The target was a secretion system apparatus protein from Burkholderiaceae.

Target sequence: MDLQTQRRLEQFLRLSDLPSVRITPRMEFVVPPYRLYIEYLDERILLSLARQIEAPHRVVVLKSLLNRCQPARLQGVPLRAYVLRNHQVLSCSPAPESEVNHWIACYHTMRRLLDAHFGEN

Starting minibinder: MDEFEIAFSFVRKINKIVETDPENAKEKVLELVEEFKKEYLEEIEDRLLDLEDILKNGNPNKYLFGYSEQ

Here is the predicted structure of the unmutated complex.
């Protein structure tokens, strides 16, 4: 990972109030009630935010998120929603030329979307 | 490879298909689902079954491009 990319990821962590850790291509953070995954592979970032859900709510929450995951909410970046075992996950991959502030906006949008779904019941 | 790494790899491949070949995205993503079912059935089976239903019987454009089309 080059130095410029490492500094951009350090800036993302700092501005998102995440711990200052050694930058690696795959990072994972516990941000209760969420777990944040950051991957930087093939010069492309992938942000993924996961939250544990109860099994009876798995399909209902997924369908609700799919109806609310629109590119306009992420400034044109597609947002993928899926369930892995007992976790609801949102993933997005901002364009390679996007600024760190856009990465932060995507992260906060994903948090708001997950918060809204668990708060609606 | 754990189930999250498999799922993230799957998401990256979907994004690449949508960006490089949007006109054939539905068909190519359905082919991708079949490949992942054969290789990773136990790890992400429920996710693949839900996605397959959305693509075949639901609103695939909302999932692929993030909006509803008529």
């Amino acid at each position: 990972m080059d130095l410029q990319t490492q500094r951009r990821l350090e800036q993302f962590l700092r501005l998102s109030d995440l711990p200052s850790v050694r930058i690696t291509p795959r990072m994972e953070f516990v941000v209760p009630p969420y777990r944040l995954y950051i991957e930087y592979l093939d010069e492309r970032i992938l942000l993924s935010l996961a939250r544990q859900i109860e099994a009876p709510h798995r399909v209902v929450v997924l369908k609700s998120l799919l109806n609310r995951c629109q590119p306009a909410r992420l400034q044109g970046v597609p947002l993928r929603a899926y369930v892995l075992r007992n976790h609801q996950v949102l993933s997005c991959s901002p364009a390679p030329e996007s600024e760190v502030n856009h990465w932060i906006a995507c992260y906060h949008t994903m948090r708001r979307l997950l918060d809204a779904h668990f708060g609606e019941n | 490879m754990d189930e999250f790494e498999i799922a993230f790899s799957f998401v990256r491949k979907i994004n690449k298909i949508v960006e490089t070949d949007p006109e054939n995205a539905k068909e190519k993503v359905l082919e991708l689902v079949e490949e992942f079912k054969k290789e990773y059935l136990e790890e992400i089976e429920d996710r693949l079954l839900d996605l397959e239903d959305i693509l075949k019987n639901g609103n695939p454009n909302k999932y692929l491009f993030g909006y509803s089309e008529q």

All structures and binding outcomes here came from computation, and none was measured.

The first mutant, Ala7Lys with Tyr63Phe, was predicted to weaken binding greatly. Ala7, in the binder's first helix, had rested against target Leu84. Tyr63, in the fourth, had packed on target Leu66 and Arg80 and made a backbone hydrogen bond to Arg80. A long, charged lysine may have fitted poorly beside the leucine, but the mutant had no reliable pose to confirm this.

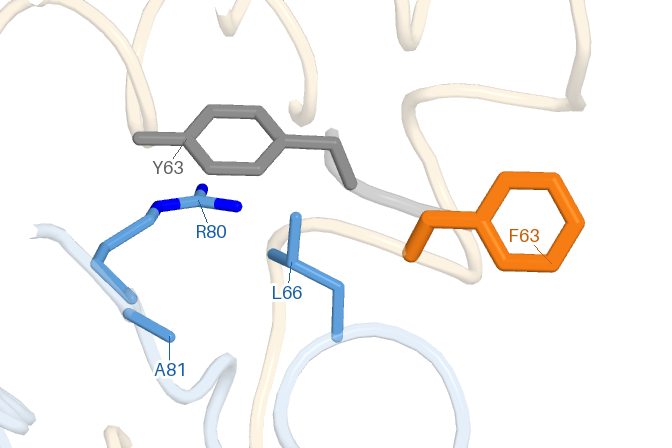
Tyr63Phe near target Leu66, Arg80 and Ala81, overlaid on the earlier pose, with the old side chain gray, the new one orange and target residues blue. Throughout, dashed lines are the polar contacts of just the one model drawn; a bond that most other predictions lack is treated as absent in the text.

With Asp2Asn, Asp50Glu and Tyr63Trp, the modelled interface improved. Trp63 kept the backbone hydrogen bond and the packing on target Arg80, though not on Leu66. In the third helix, Glu50 only grazed target Leu62 and Val83, where the aspartate had packed on Leu62. Position 2 had no lasting contact either way. A broad indole ring can suit an arginine neighbour, but the contacts did not single out a cause. This became the running best.

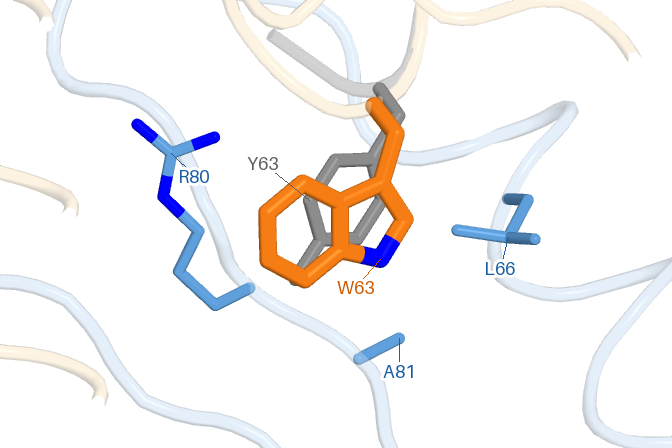
Tyr63Trp with target Leu66, Arg80 and Ala81.

Adding Ile14Met and Glu45Arg was predicted to strengthen binding, and both were carried forward. In the first helix, Met14 packed on target Arg80, which the isoleucine had only brushed, while binder Trp63 lost its packing there. Neither residue at position 45 held a steady contact. With one contact traded for another, the source of the gain was unclear.

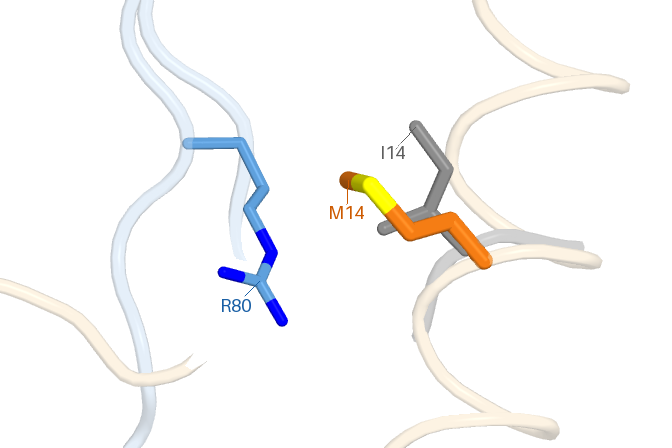
Ile14Met beside target Arg80.

The modelled interface deteriorated sharply with Phe4Met, Arg12Gln and Phe65Glu, and no dependable pose emerged. In the running best, Phe4 packed on target Tyr37, Leu84 and His87. Arg12 formed a salt bridge with target Glu39 and lay along Leu41 and Leu46, while Phe65 lightly touched target Pro71 and Arg80. Losing two rings and a charge pair together may have been too much.

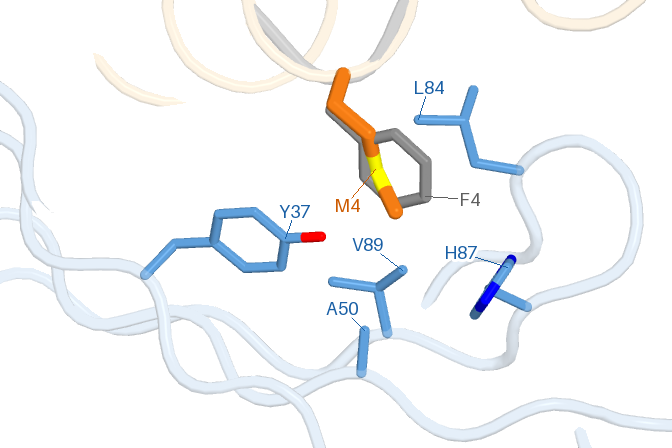
Phe4Met among target Tyr37, Leu84 and His87.

Phe4Ser with Leu64Ala was predicted to weaken binding severely, also leaving no trustworthy pose. Serine was probably too small and polar to replace the ring among target Tyr37, Leu84 and His87. Leu64 had made a backbone hydrogen bond to target Arg80, and its side chain may have helped position that backbone.

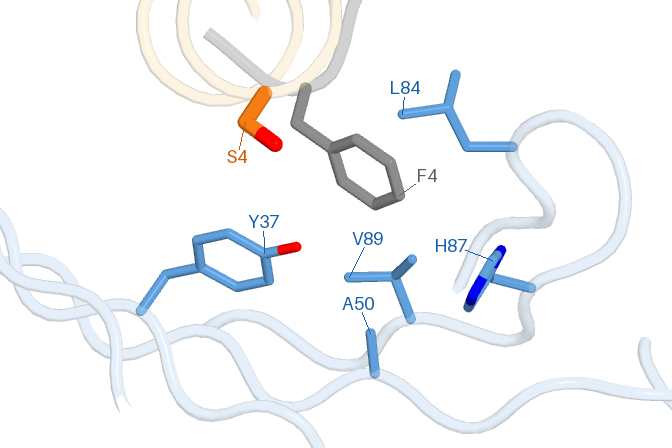
Phe4Ser near target Tyr37, Leu84 and His87, superimposed on the earlier pose.

The single change Arg47Phe improved the modelled interface greatly and joined the running best. From the third helix, the arginine had packed on target Leu84, whereas the phenylalanine covered both Tyr82 and Leu84. Binder Ile44 also gained packing on Leu84, and binder Glu50 on target Leu62. An uncharged ring likely matched this aromatic and aliphatic patch of strand better than a charged side chain did.

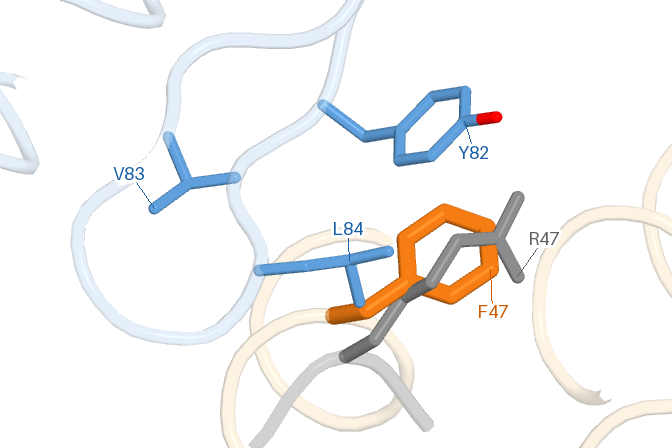
Arg47Phe with target Tyr82, Val83 and Leu84.

Gln70Asn left predicted binding essentially unchanged and was not kept. Neither amide at the binder's C-terminus made lasting contact with the target, so shortening the side chain presumably mattered little.

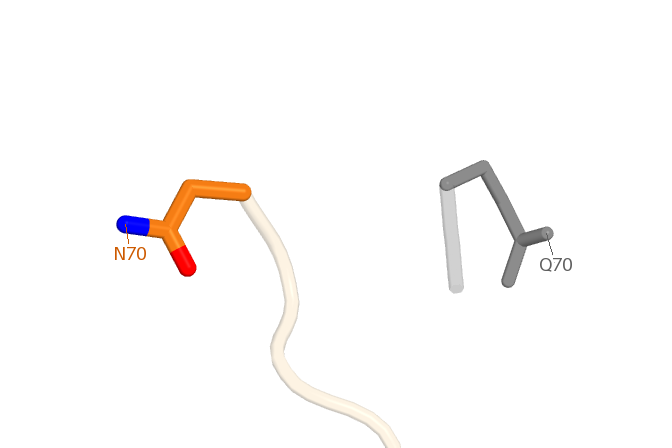
Gln70Asn, with the old binder overlaid on the new pose and no target residue close enough to show.

Combining Val11Tyr, Arg12Met and Trp63Val was predicted to weaken binding by a wide margin. Tyr11 reached target Arg80 as well as Tyr82, which the valine had already touched. Met12 packed on target Leu41, Arg44 and Leu46 but could not replace the salt bridge to Glu39. Val63 merely grazed Arg80, giving up the tryptophan's backbone hydrogen bond and its packing on Leu66 and Arg80. The contacts recently gained by binder Ile44 and Glu50 also disappeared. These losses apparently outweighed the new packing.

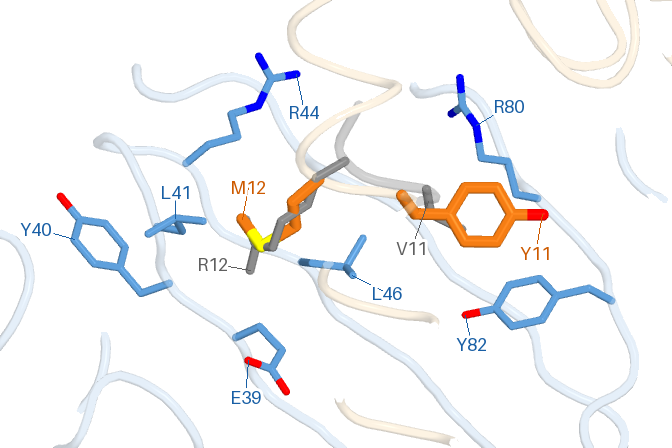
Arg12Met and Val11Tyr with target Glu39, Leu41, Arg44, Leu46, Arg80 and Tyr82.

Under Phe4Asn and Leu64Ala, the modelled interface deteriorated. Asn4 hydrogen-bonded to target Tyr37 in place of the ring's broad packing, and Ala64 lay against target Leu66 without the backbone bond to Arg80. The binder shifted, with its Ile44 leaving target Leu84 and its Glu50 trading target Leu62 for a salt bridge with Arg58. The new polar contacts seemed a poor substitute for the original fit.

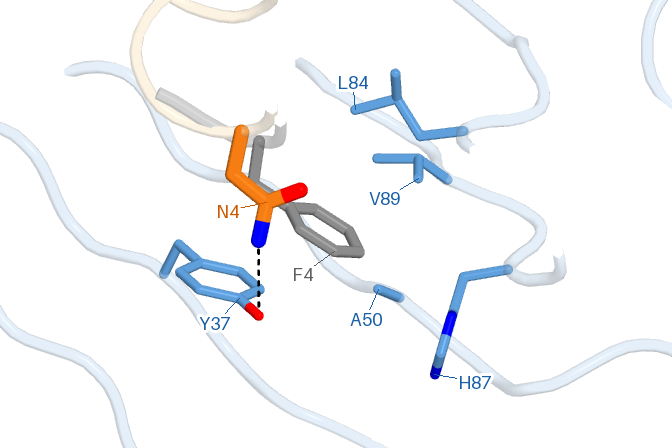
Phe4Asn near target Tyr37, Leu84 and His87.

Phe8Thr together with Lys62Tyr was predicted to weaken binding. Phe8 had spread from the first helix across the strand residues Tyr37, Glu39, Leu46 and Ser48 of the target. Threonine added a hydrogen bond to Glu39 but packed only on Glu39 and Leu46. In the fourth helix, Tyr62 packed on target Gln70, where the lysine had just brushed Asn67. Reduced coverage of the sheet was a plausible cause.

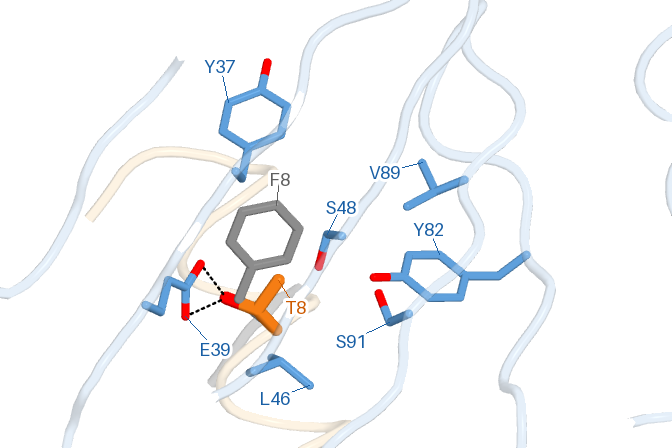
Phe8Thr over target Tyr37, Glu39, Leu46 and Ser48.

The modelled interface deteriorated when Val11Phe was paired with Lys62Phe. Phe11 added target Arg80 to the valine's contact with Tyr82, and Phe62 packed on target Cys69 and Gln70 instead of skimming Asn67. Both rings touched more of the target, so the contacts did not explain the decline.

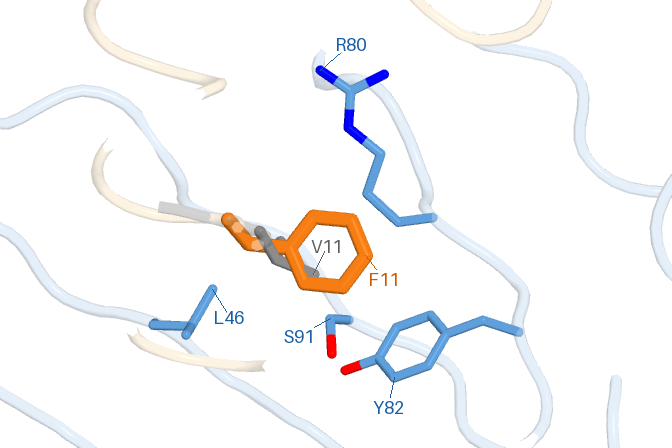
Val11Phe near target Arg80 and Tyr82.

Val11Ala with Ile44Leu was predicted to weaken binding substantially. Ala11 hardly reached target Tyr82, and Leu44, in a binder loop, hardly reached target Leu84, whereas both original residues had packed there. Shrinking one side chain and moving the branch point of the other probably loosened the fit on the same patch that binder Phe47 covered.

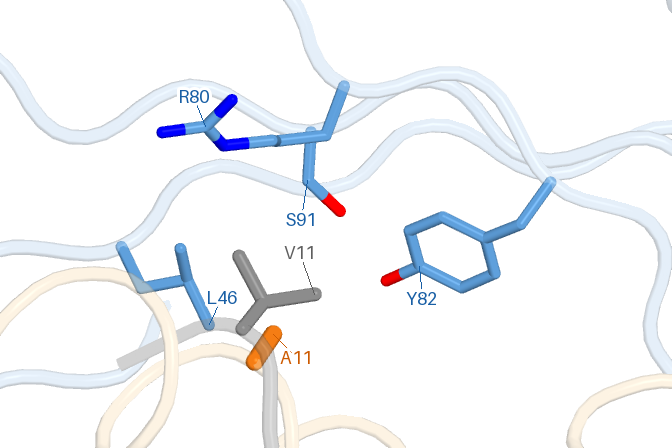
Val11Ala near target Arg80 and Tyr82.

For Phe8Arg with Lys62Pro, the modelled interface deteriorated. Arg8 formed a salt bridge with target Glu39 and kept packing on Tyr37, Glu39 and Ser48, but lost Leu46. Pro62 made no steady contact. Elsewhere, binder Phe4 gave up target Tyr37 for Arg85, Ala7 moved from target Leu84 to Tyr82, and Glu50 from target Leu62 to Arg58. The charge pair may not have repaid the lost hydrophobic packing, and proline could also have strained the fourth helix.

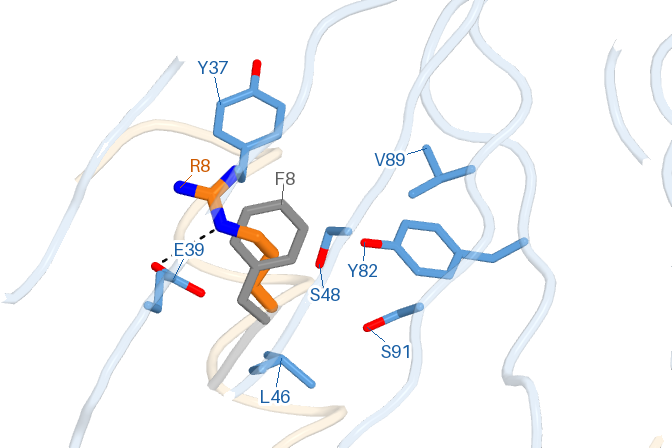
Phe8Arg with target Tyr37, Glu39, Leu46 and Ser48.

Phe10Leu and Met14Ile were predicted to strengthen binding, giving a new running best. Position 10 had no stable target contact before or after, and the restored Ile14 only brushed target Arg80, where methionine had packed. Binder Phe47, however, gained a backbone-to-backbone hydrogen bond with target Val83. The helices may have settled differently, and Met14's packing was apparently dispensable.

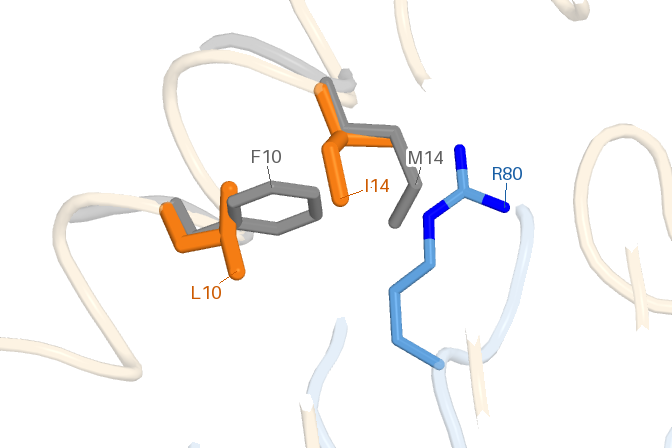
Met14Ile and Phe10Leu with target Arg80.

The combination of Phe4Met, Glu42Arg and Phe47Trp was predicted to weaken binding. Met4 preserved the packing on target Tyr37, Leu84 and His87. Arg42, in the second helix, came into slight contact with the like-charged target Arg85, where the glutamate had made no steady contact. Trp47 still covered target Tyr82 and Leu84 but lost the backbone bond to Val83, perhaps because of its bulk. Any of the three could have contributed.

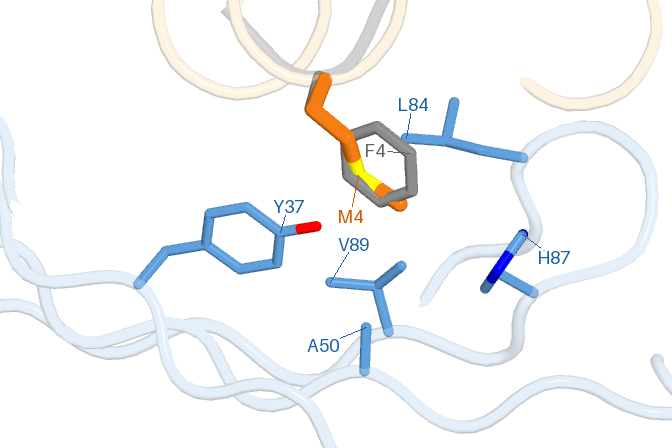
Phe4Met against target Tyr37, Leu84 and His87.

When Phe8Arg and Lys62Pro were applied to the updated running best, the modelled interface again deteriorated. Arg8 paired with target Glu39 but left both Leu46 and Ser48. Pro62 exchanged the lysine's hydrogen bond to target Asn67 for packing on Leu66 and a backbone bond to Arg80. Binder Glu3 gained target Leu84, and Ala7 and Trp63 gained Tyr82, but Phe4 lost target Tyr37, Glu5 lost Arg26 and Ala7 lost Leu84. The recurring losses suggested that this pair unsettled the first helix.

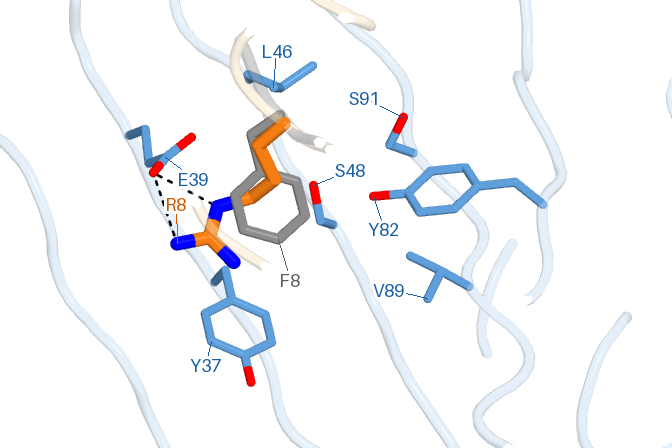
Phe8Arg near target Tyr37, Glu39, Leu46 and Ser48.

The best design overall carried Asp2Asn, Phe10Leu, Glu45Arg, Arg47Phe, Asp50Glu and Tyr63Trp. It had a confidently modelled interface and was predicted to bind far more strongly than the starting design.

Final minibinder: MNEFEIAFSLVRKINKIVETDPENAKEKVLELVEEFKKEYLEEIRDFLLELEDILKNGNPNKWLFGYSEQ

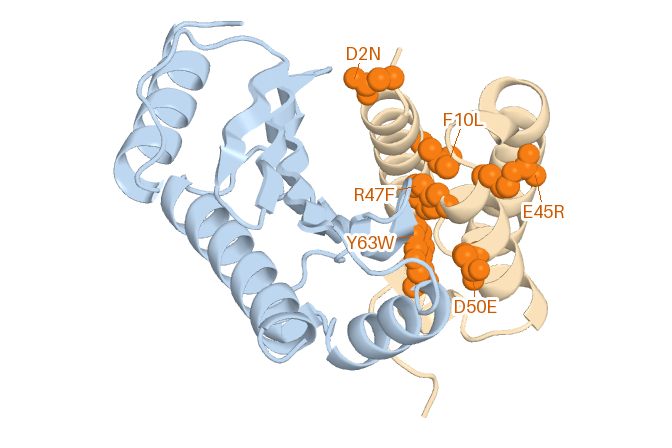
The final complex, with the target pale blue, the binder pale orange and side chains that differ from the start as orange spheres.

The predictions favored close hydrophobic coverage of the target's strands. The clearest case was phenylalanine at binder position 47, over target Tyr82 and Leu84, the only gain traced to a single change. Evidence from combined changes supported Phe4 against target Tyr37, Leu84 and His87, Phe8 across target Tyr37, Glu39, Leu46 and Ser48, and the branched Val11 and Ile44 on target Tyr82 and Leu84, respectively.

Around this core, the favored design held target Arg80 through binder Asn15 and backbone hydrogen bonds from Trp63 and Leu64, and target Asn67 through Lys62. Binder Glu3, Arg12, Glu19 and Asp46 formed salt bridges with target Arg85, Glu39, Arg44 and Arg58, respectively.

The predictions disfavored mutants with small or polar residues at binder positions 4 and 8, alanine or a ring at 11, an uncharged residue at 12, a ring or proline at 62, or small side chains at 63 and 64. Those changes always came with others, so they were cautions rather than individual verdicts.